The target was the flagellar biosynthesis protein FlgE from Saccharospirillaceae, possibly a single domain of it: MIGSVFSSAISGIHTGMNSLARSGQEIARANIPAEEGGTDDLAPPLVEQIEGKTQVQASARVVEAGSATLGSLLDIEV

The starting design was an 80-residue minibinder: PSIADQILDLAINVLKNVGISPSNKPRAARIIEKVLKKVKSKRIRRLLRRAIRIVRDPNSSPTEVTNIMAEIIIQAFKEQ

Co-folded model of the target and the binder:
Amino acid sequence: MIGSVFSSAISGIHTGMNSLARSGQEIARANIPAEEGGTDDLAPPLVEQIEGKTQVQASARVVEAGSATLGSLLDIEV
Amino acid sequence: PSIADQILDLAINVLKNVGISPSNKPRAARIIEKVLKKVKSKRIRRLLRRAIRIVRDPNSSPTEVTNIMAEIIIQAFKEQ
């Protein structure tokens, strides 16, 4: 159970970081001036960037909580 | 803000900026060095030194940068 939580949280950090990398590349590619409408080309990657950051932050807190619970239960030495 | 929170913010900003422009790599490496000076954990320090080498390498891939920064976040929040 605790190992599952760590695996899911680690996966969530990787997923969120990949979303940030992909959305950053999309934003860079959408920097081409478009007639007034360049903003629509940016909405999906900006949303993905917000979602990716949120995913990383939430997953990191799960890692923190899981580590604190495990340390309390196992009396970690060293 | 905690060291773990600072590392999380650092990692997110490094990934976004280096992925957008490789010319940001020297600056990103210097900022990682400054965070390294604040960190006491041997394990996190080892990972940060590896991140500096990867980021300073002009041939490093976005995947390499993503992987090392993710690993640093994971370790920092395990030790939090």
């Amino acid at each position: 159970m605790i190992g599952s939580v760590f695996s899911s949280a680690i996966s969530g950090i990787h997923t969120g970081m990949n979303s940030l990398a992909r959305s950053g590349q999309e934003i860079a590619r959408a920097n081409i001036p478009a007639e007034e409408g360049g903003t629509d080309d940016l909405a999906p990657p900006l949303v993905e960037q917000i979602e990716g950051k949120t995913q990383v932050q939430a997953s990191a807190r799960v890692v923190e909580a899981g580590s604190a619970t495990l340390g309390s239960l196992l009396d970690i030495e060293v | 803000p905690s060291i773990a929170d600072q590392i999380l913010d650092l990692a997110i900003n490094v990934l976004k900026n280096v992925g957008i422009s490789p010319s940001n790599k020297p600056r990103a490496a210097r900022i990682i060095e400054k965070v390294l000076k604040k960190v006491k954990s041997k394990r996190i320090r080892r990972l940060l030194r590896r991140a500096i080498r990867i980021v300073r390498d002009p041939n490093s891939s976005p995947t390499e940068v993503t992987n090392i920064m993710a690993e640093i976040i994971i370790q920092a929040f395990k030790e939090q």

The site lay on the target's helices, roughly from I10 to A28 and from Q49 to S67. It combined nonpolar side chains (I10, I13, M17, L20, V56, V63) with small residues (A21, G24, A60) and charged ones (K53, R61, E64). The binder faced it with helices 1 and 4. All structures and outcomes here reflect a computational model's reading of the interface, and none was measured in a laboratory. Each candidate was made from the running best, initially the starting design, and compared with it.

## Candidate 1: G19H/T66M

Predicted affinity decreased sharply with G19H/T66M. The binder's G19, in helix 1, had grazed target Q25, while its T66, in helix 4, had rested on target M17. The altered binder could not be placed reliably, so there were no new contacts to interpret, and neither swap could be blamed alone.

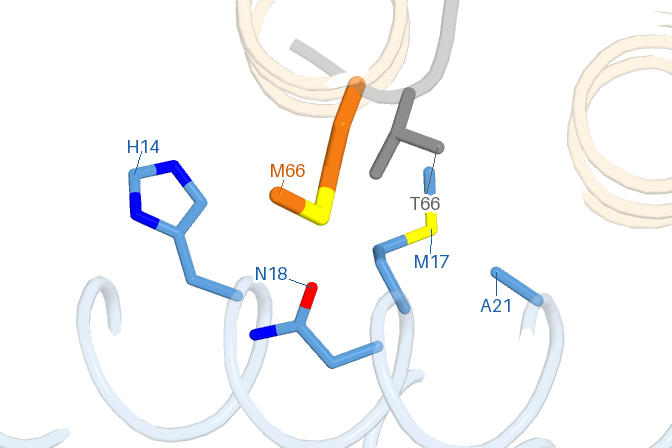
T66M is shown near target H14, M17, N18 and A21, with the old side chain gray, the new one orange and target residues blue. In every panel, a dashed line is a polar contact in that particular model; the text counts only contacts that most of the models share.

## Candidate 2: L15V

L15V came out ahead in the prediction and became the running best. Leucine at this helix 1 position had met target M17, whereas valine also reached L20 and A21. Elsewhere, binder I12 gained contact with target V56, and binder T66 formed a hydrogen bond to target N18. The shorter side chain may have let the helices settle more snugly together.

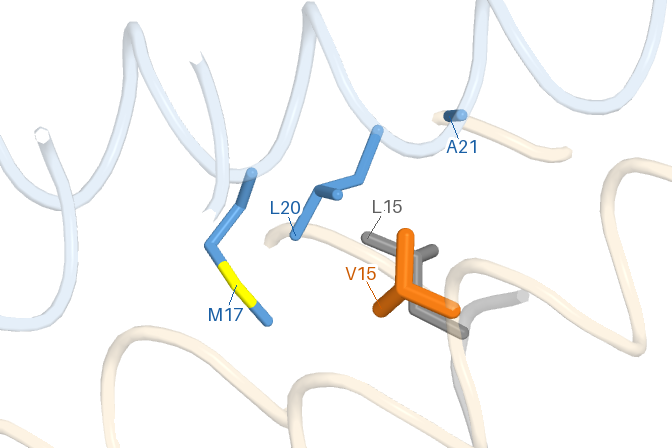
L15V is shown with target M17, L20 and A21.

## Candidate 3: I12L/I20Q

I12L/I20Q left predicted affinity about the same and was not kept. Binder residue 12 still lay against target L20, K53 and V56, and binder residue 20 against target G24. Binder K16 lost target L20, and the hydrogen bond from binder T66 to target N18 gave way to simple packing. Both swapped positions appeared to allow some variation.

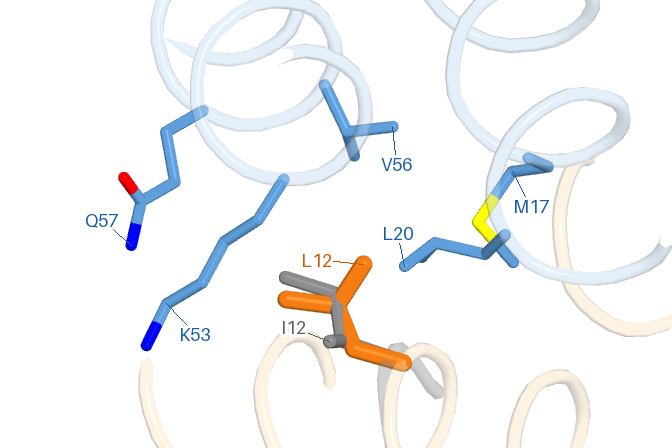
I12L is shown among target M17, L20, K53, V56 and Q57.

## Candidate 4: L8V

The calculation disfavored L8V. Leucine in helix 1 had leaned on target Q57, but valine only skimmed V56, Q57 and A60. The same shortening that had helped at binder position 15 probably left this side chain without enough reach.

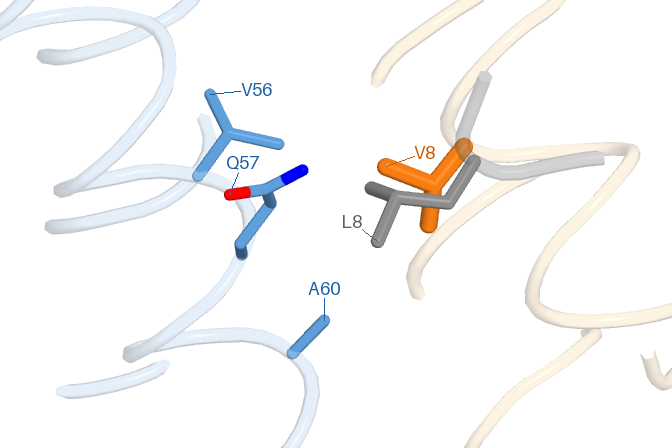
L8V is shown opposite target V56, Q57 and A60.

## Candidate 5: G19H/I74M

G19H/I74M fell far behind in the prediction. In the running best, binder G19 and target Q25 shared a hydrogen bond between their backbones. Histidine lost that bond and lay against target A21, G24 and Q25, suggesting that its bulk obstructed a close approach. In helix 4, M74 kept target I10 but lost I13. The bond from binder T66 to target N18 also disappeared, as did the contact of binder A70 with target H14. Either swap could have contributed.

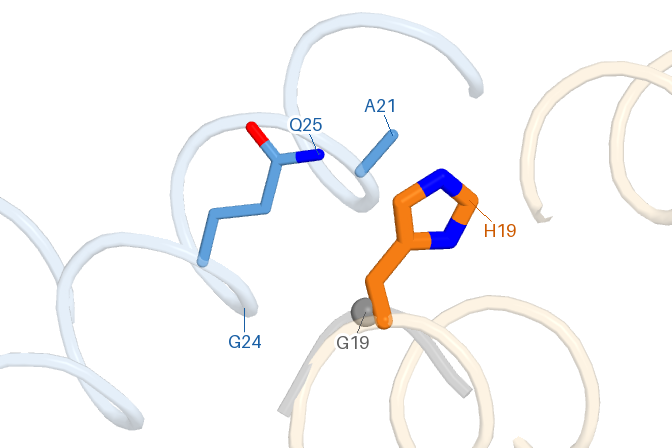
G19H is shown beside target A21, G24 and Q25.

## Candidate 6: K78S/Q80R

The predicted effect of K78S/Q80R was negative. Serine, near the end of helix 4, preserved the backbone hydrogen bond to target S67. At the binder's terminus, arginine only brushed target E64, where glutamine had nestled, so the opposite charges yielded no salt bridge. Binder T66 also lost its hydrogen bond to target N18 while staying in contact. The looser terminus may have mattered, but the swaps were not separated.

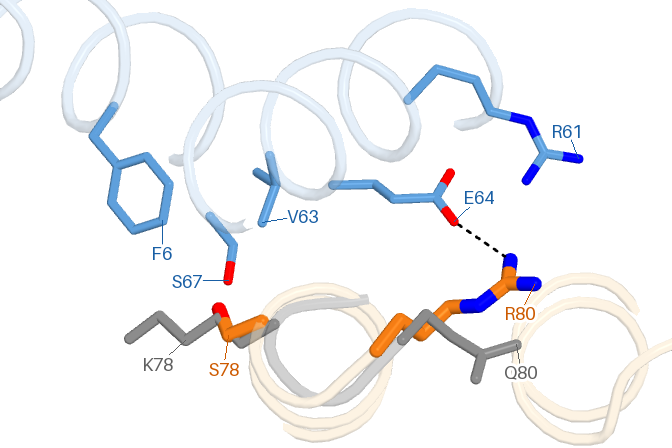
K78S/Q80R is shown with target F6, R61, V63, E64 and S67.

## Candidate 7: F77N

F77N was strongly disfavored by the calculation. The phenylalanine in helix 4 had covered target A60, V63 and E64, and with asparagine no dependable bound arrangement emerged. A small polar amide presumably could not replace the ring's broad nonpolar surface.

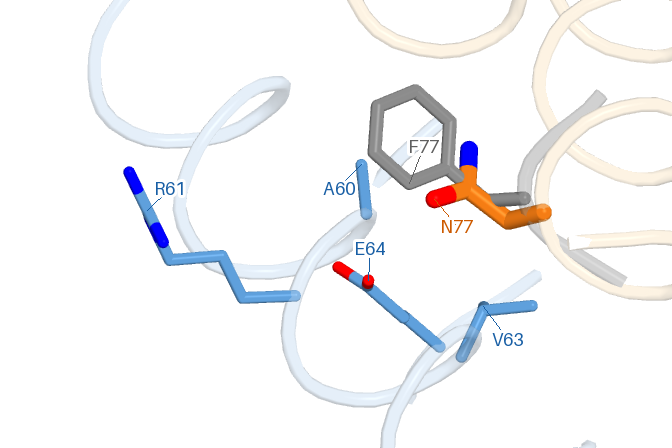
F77N is shown near target A60, R61, V63 and E64.

## Candidate 8: I74T

I74T came out about level in the prediction, and the running best stood. Isoleucine in helix 4 had spanned target I10 and I13, while the smaller, more polar threonine reached only I10. That contact with I13 therefore seemed dispensable, which cast more suspicion on the histidine in G19H/I74M.

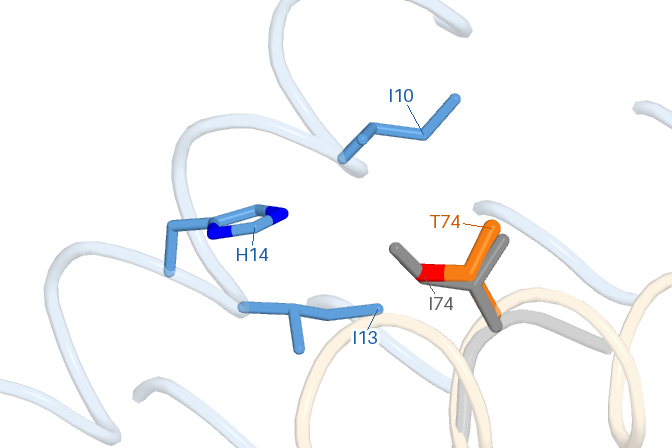
I74T is shown with target I10, I13 and H14.

## Candidate 9: K16I/P62L

Predicted affinity increased with K16I/P62L, and both swaps joined L15V in the running best. In helix 1, isoleucine met target L20 and Q49 as lysine had, but without a charge. In helix 4, proline had scarcely reached target Q25, whereas leucine settled against A21 and Q25. Binder A70 gained target M17, and binder T66 traded its hydrogen bond to target N18 for packing. Fuller nonpolar coverage was a plausible cause, though the share of each swap remained unknown.

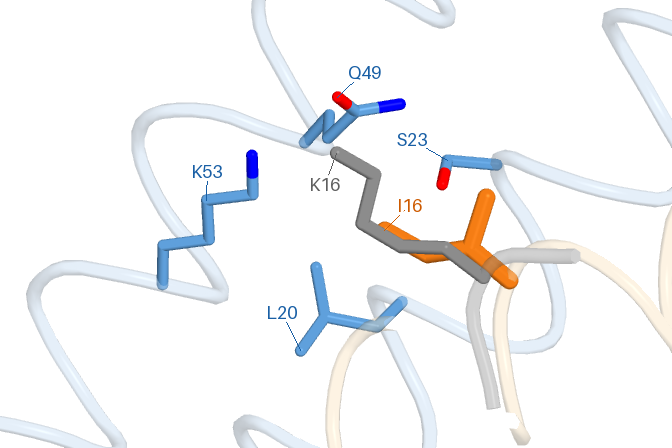
K16I is shown among target L20, S23, Q49 and K53.

## Candidate 10: I20L/F77D

I20L/F77D came out behind the new running best in the prediction. Leucine preserved the contacts of binder I20 with target G24 and I27. Aspartate stayed against target A60, V63 and E64, but brought a negative charge close to that of E64. The salt bridge from binder D5 to target R61 was also lost. Repulsion and removal of the ring seemed likelier causes than the conservative swap at position 20.

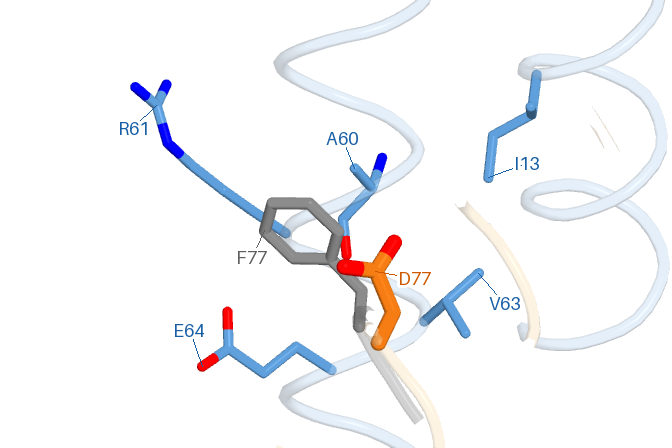
F77D is shown with target I13, A60, R61, V63 and E64.

## Candidate 11: N67S

The calculation was essentially indifferent to N67S, which was not carried forward. Asparagine in helix 4 had made only glancing contact with target H14, and serine had no persistent partner. There was apparently little to lose at this edge of the interface.

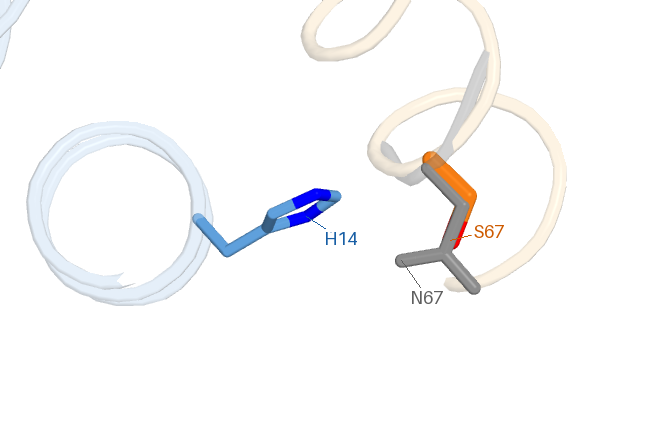
N67S is shown beside target H14.

## Candidate 12: I12V/F77D

With I12V/F77D, predicted affinity decreased. Valine retained the isoleucine's contacts with target L20 and K53, while aspartate again took the ring's place beside the like charge of target E64. Binder D9 gained a salt bridge to target K53, and binder A70 lost target M17. A repeated setback with a different accompanying swap pointed toward F77D, although it was never tried alone.

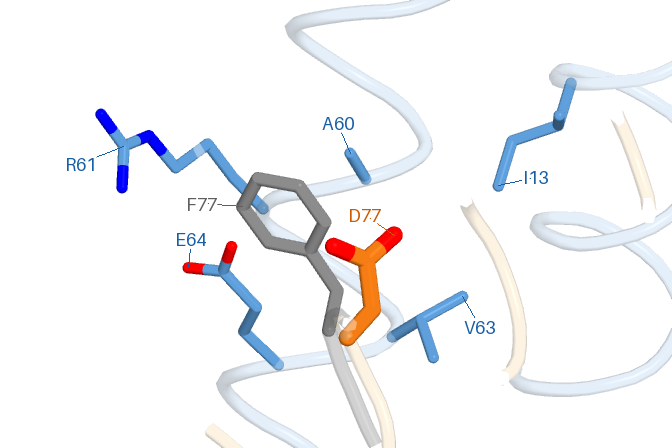
F77D is shown facing target I13, A60, R61, V63 and E64.

## Candidate 13: D5E

The predicted effect of D5E was neutral, and the swap was set aside. Aspartate in helix 1 had formed a salt bridge with target R61, but the longer glutamate found no lasting contact. The bridge probably contributed little, as is common for ion pairs that compete with water.

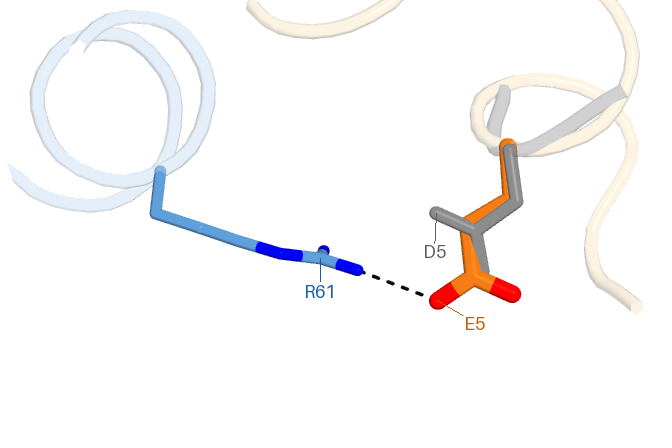
D5E is shown with target R61.

## Candidate 14: K78Q

K78Q roughly tied with the running best in the prediction and did not replace it. Glutamine kept the backbone hydrogen bond to target S67 and added contact with target V63, to no evident benefit. That bond had now persisted with lysine, serine and glutamine, as suited an interaction made through the main chain.

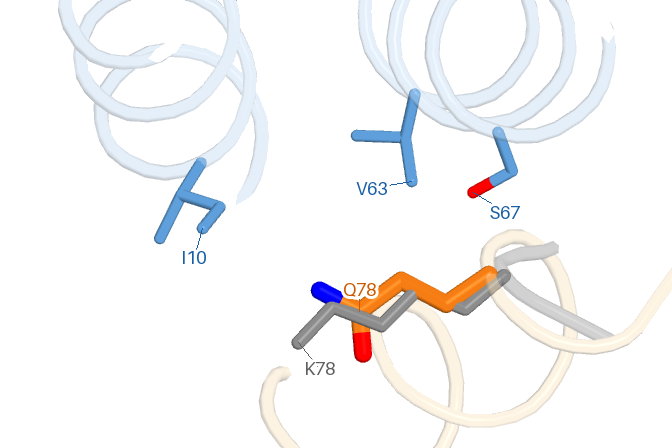
K78Q is shown near target I10, V63 and S67.

## Candidate 15: D9N

Predicted affinity hardly moved with D9N, so aspartate stayed. Neither side chain at this helix 1 position engaged the target consistently, which probably explained why removing the charge made so little difference.

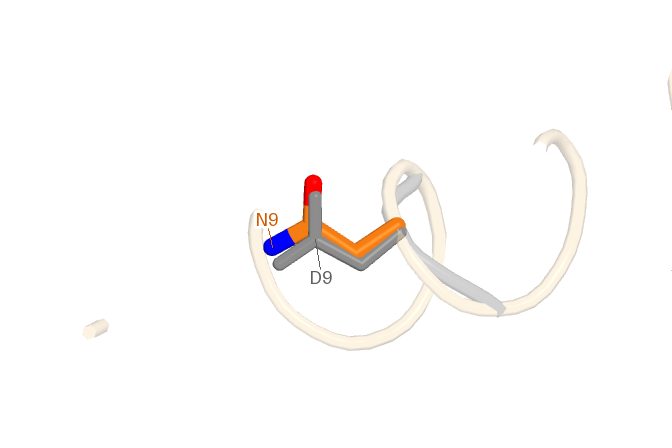
D9N is shown with no target residue close enough to be drawn.

## Candidate 16: D5G/I20E

D5G/I20E was neither favored nor disfavored by the calculation, and was not kept. Glycine gave up the salt bridge to target R61, in keeping with the earlier sign that it was expendable. Glutamate at binder position 20 held on to target G24 but lost I27. Unless the swaps offset each other, that position did not require a nonpolar residue.

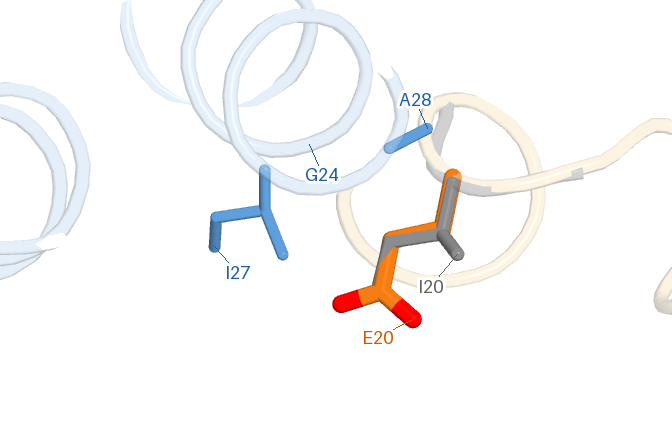
I20E is shown with target G24, I27 and A28.

## Candidate 17: G19K

G19K had a large negative predicted effect. Lysine spread across target A21, R22, G24 and Q25, but glycine's backbone hydrogen bond with Q25 was gone. Its neighbors in helix 1 lost contacts too: V15 with target L20, I16 with target Q49, and I20 with target G24. Farther away, binder K78 gained target F6. This single swap supported what both G19H candidates had suggested, that a bulky side chain here disturbed the close fit of the helices.

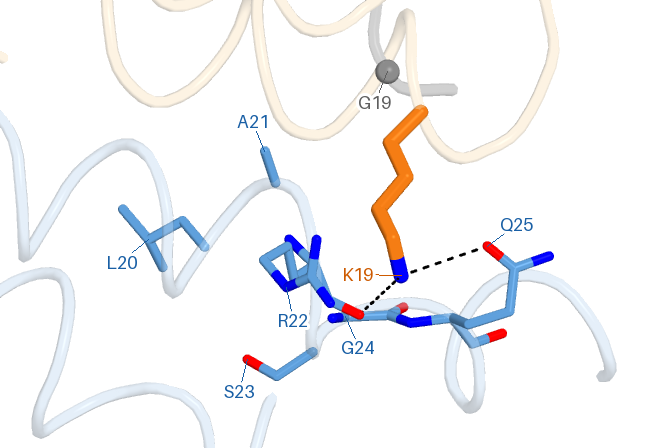
G19K is shown against target L20, A21, R22, S23, G24 and Q25.

## Candidate 18: T66F

The prediction put T66F behind the running best. Phenylalanine kept threonine's contacts with target M17 and N18 and extended to A21. Binder K78 gained target F6, but binder A70, a helical turn from the swap, lost target M17. The ring may have shifted helix 4, although the contacts alone did not settle the cause.

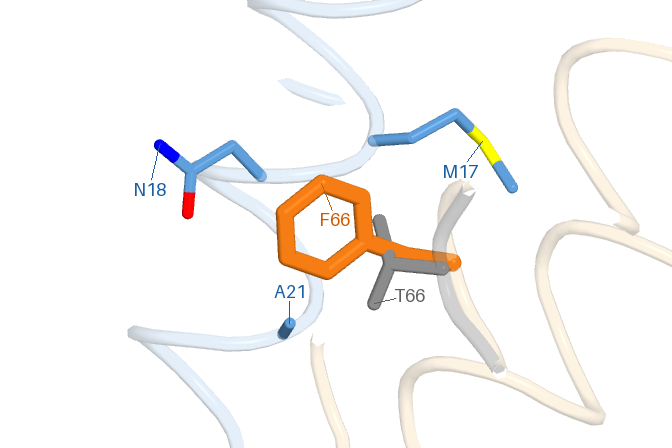
T66F is shown with target M17, N18 and A21.

## What the predictions favored

The overall best was candidate 9, which carried L15V/K16I/P62L and came out far ahead of the starting design in the prediction, with a confidently modelled interface.

Its sequence was: PSIADQILDLAINVVINVGISPSNKPRAARIIEKVLKKVKSKRIRRLLRRAIRIVRDPNSSLTEVTNIMAEIIIQAFKEQ

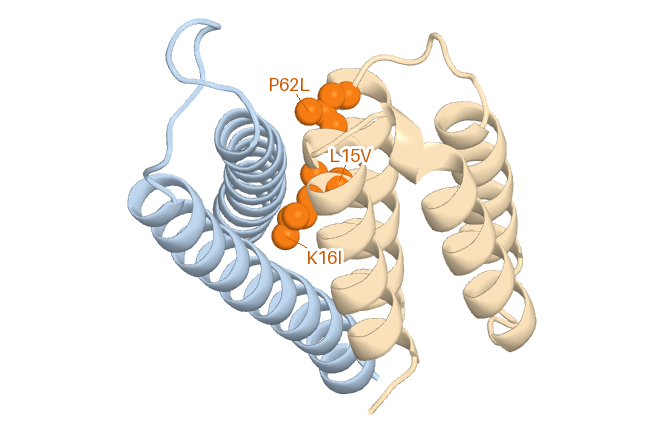
The whole final complex is shown with the target pale blue, the binder pale orange and the side chains that differ from the start as orange spheres.

The predictions favored a closely fitting, largely nonpolar face across binder helices 1 and 4. The clearest preferences were for glycine at binder position 19, where the backbone bonded to target Q25, and phenylalanine at 77, over target A60, V63 and E64. Size had to suit each location: the binder did best with the reach of leucine at 8, a compact valine at 15 against target M17, L20 and A21, and a small threonine at 66. Nonpolar binder residues I16 and L62 were favored as a pair.

Binder I12, A70, I73 and I74 completed the packing, though positions 70 and 73 were never varied. The calculation tolerated at least some swaps at binder positions 5, 9, 12, 20, 67, 74 and 78, and placed little weight on the salt bridge to target R61. It argued against bulk at binder positions 19 and 66, a shorter side chain at 8, the K78S/Q80R combination, and a small polar or acidic residue at 77.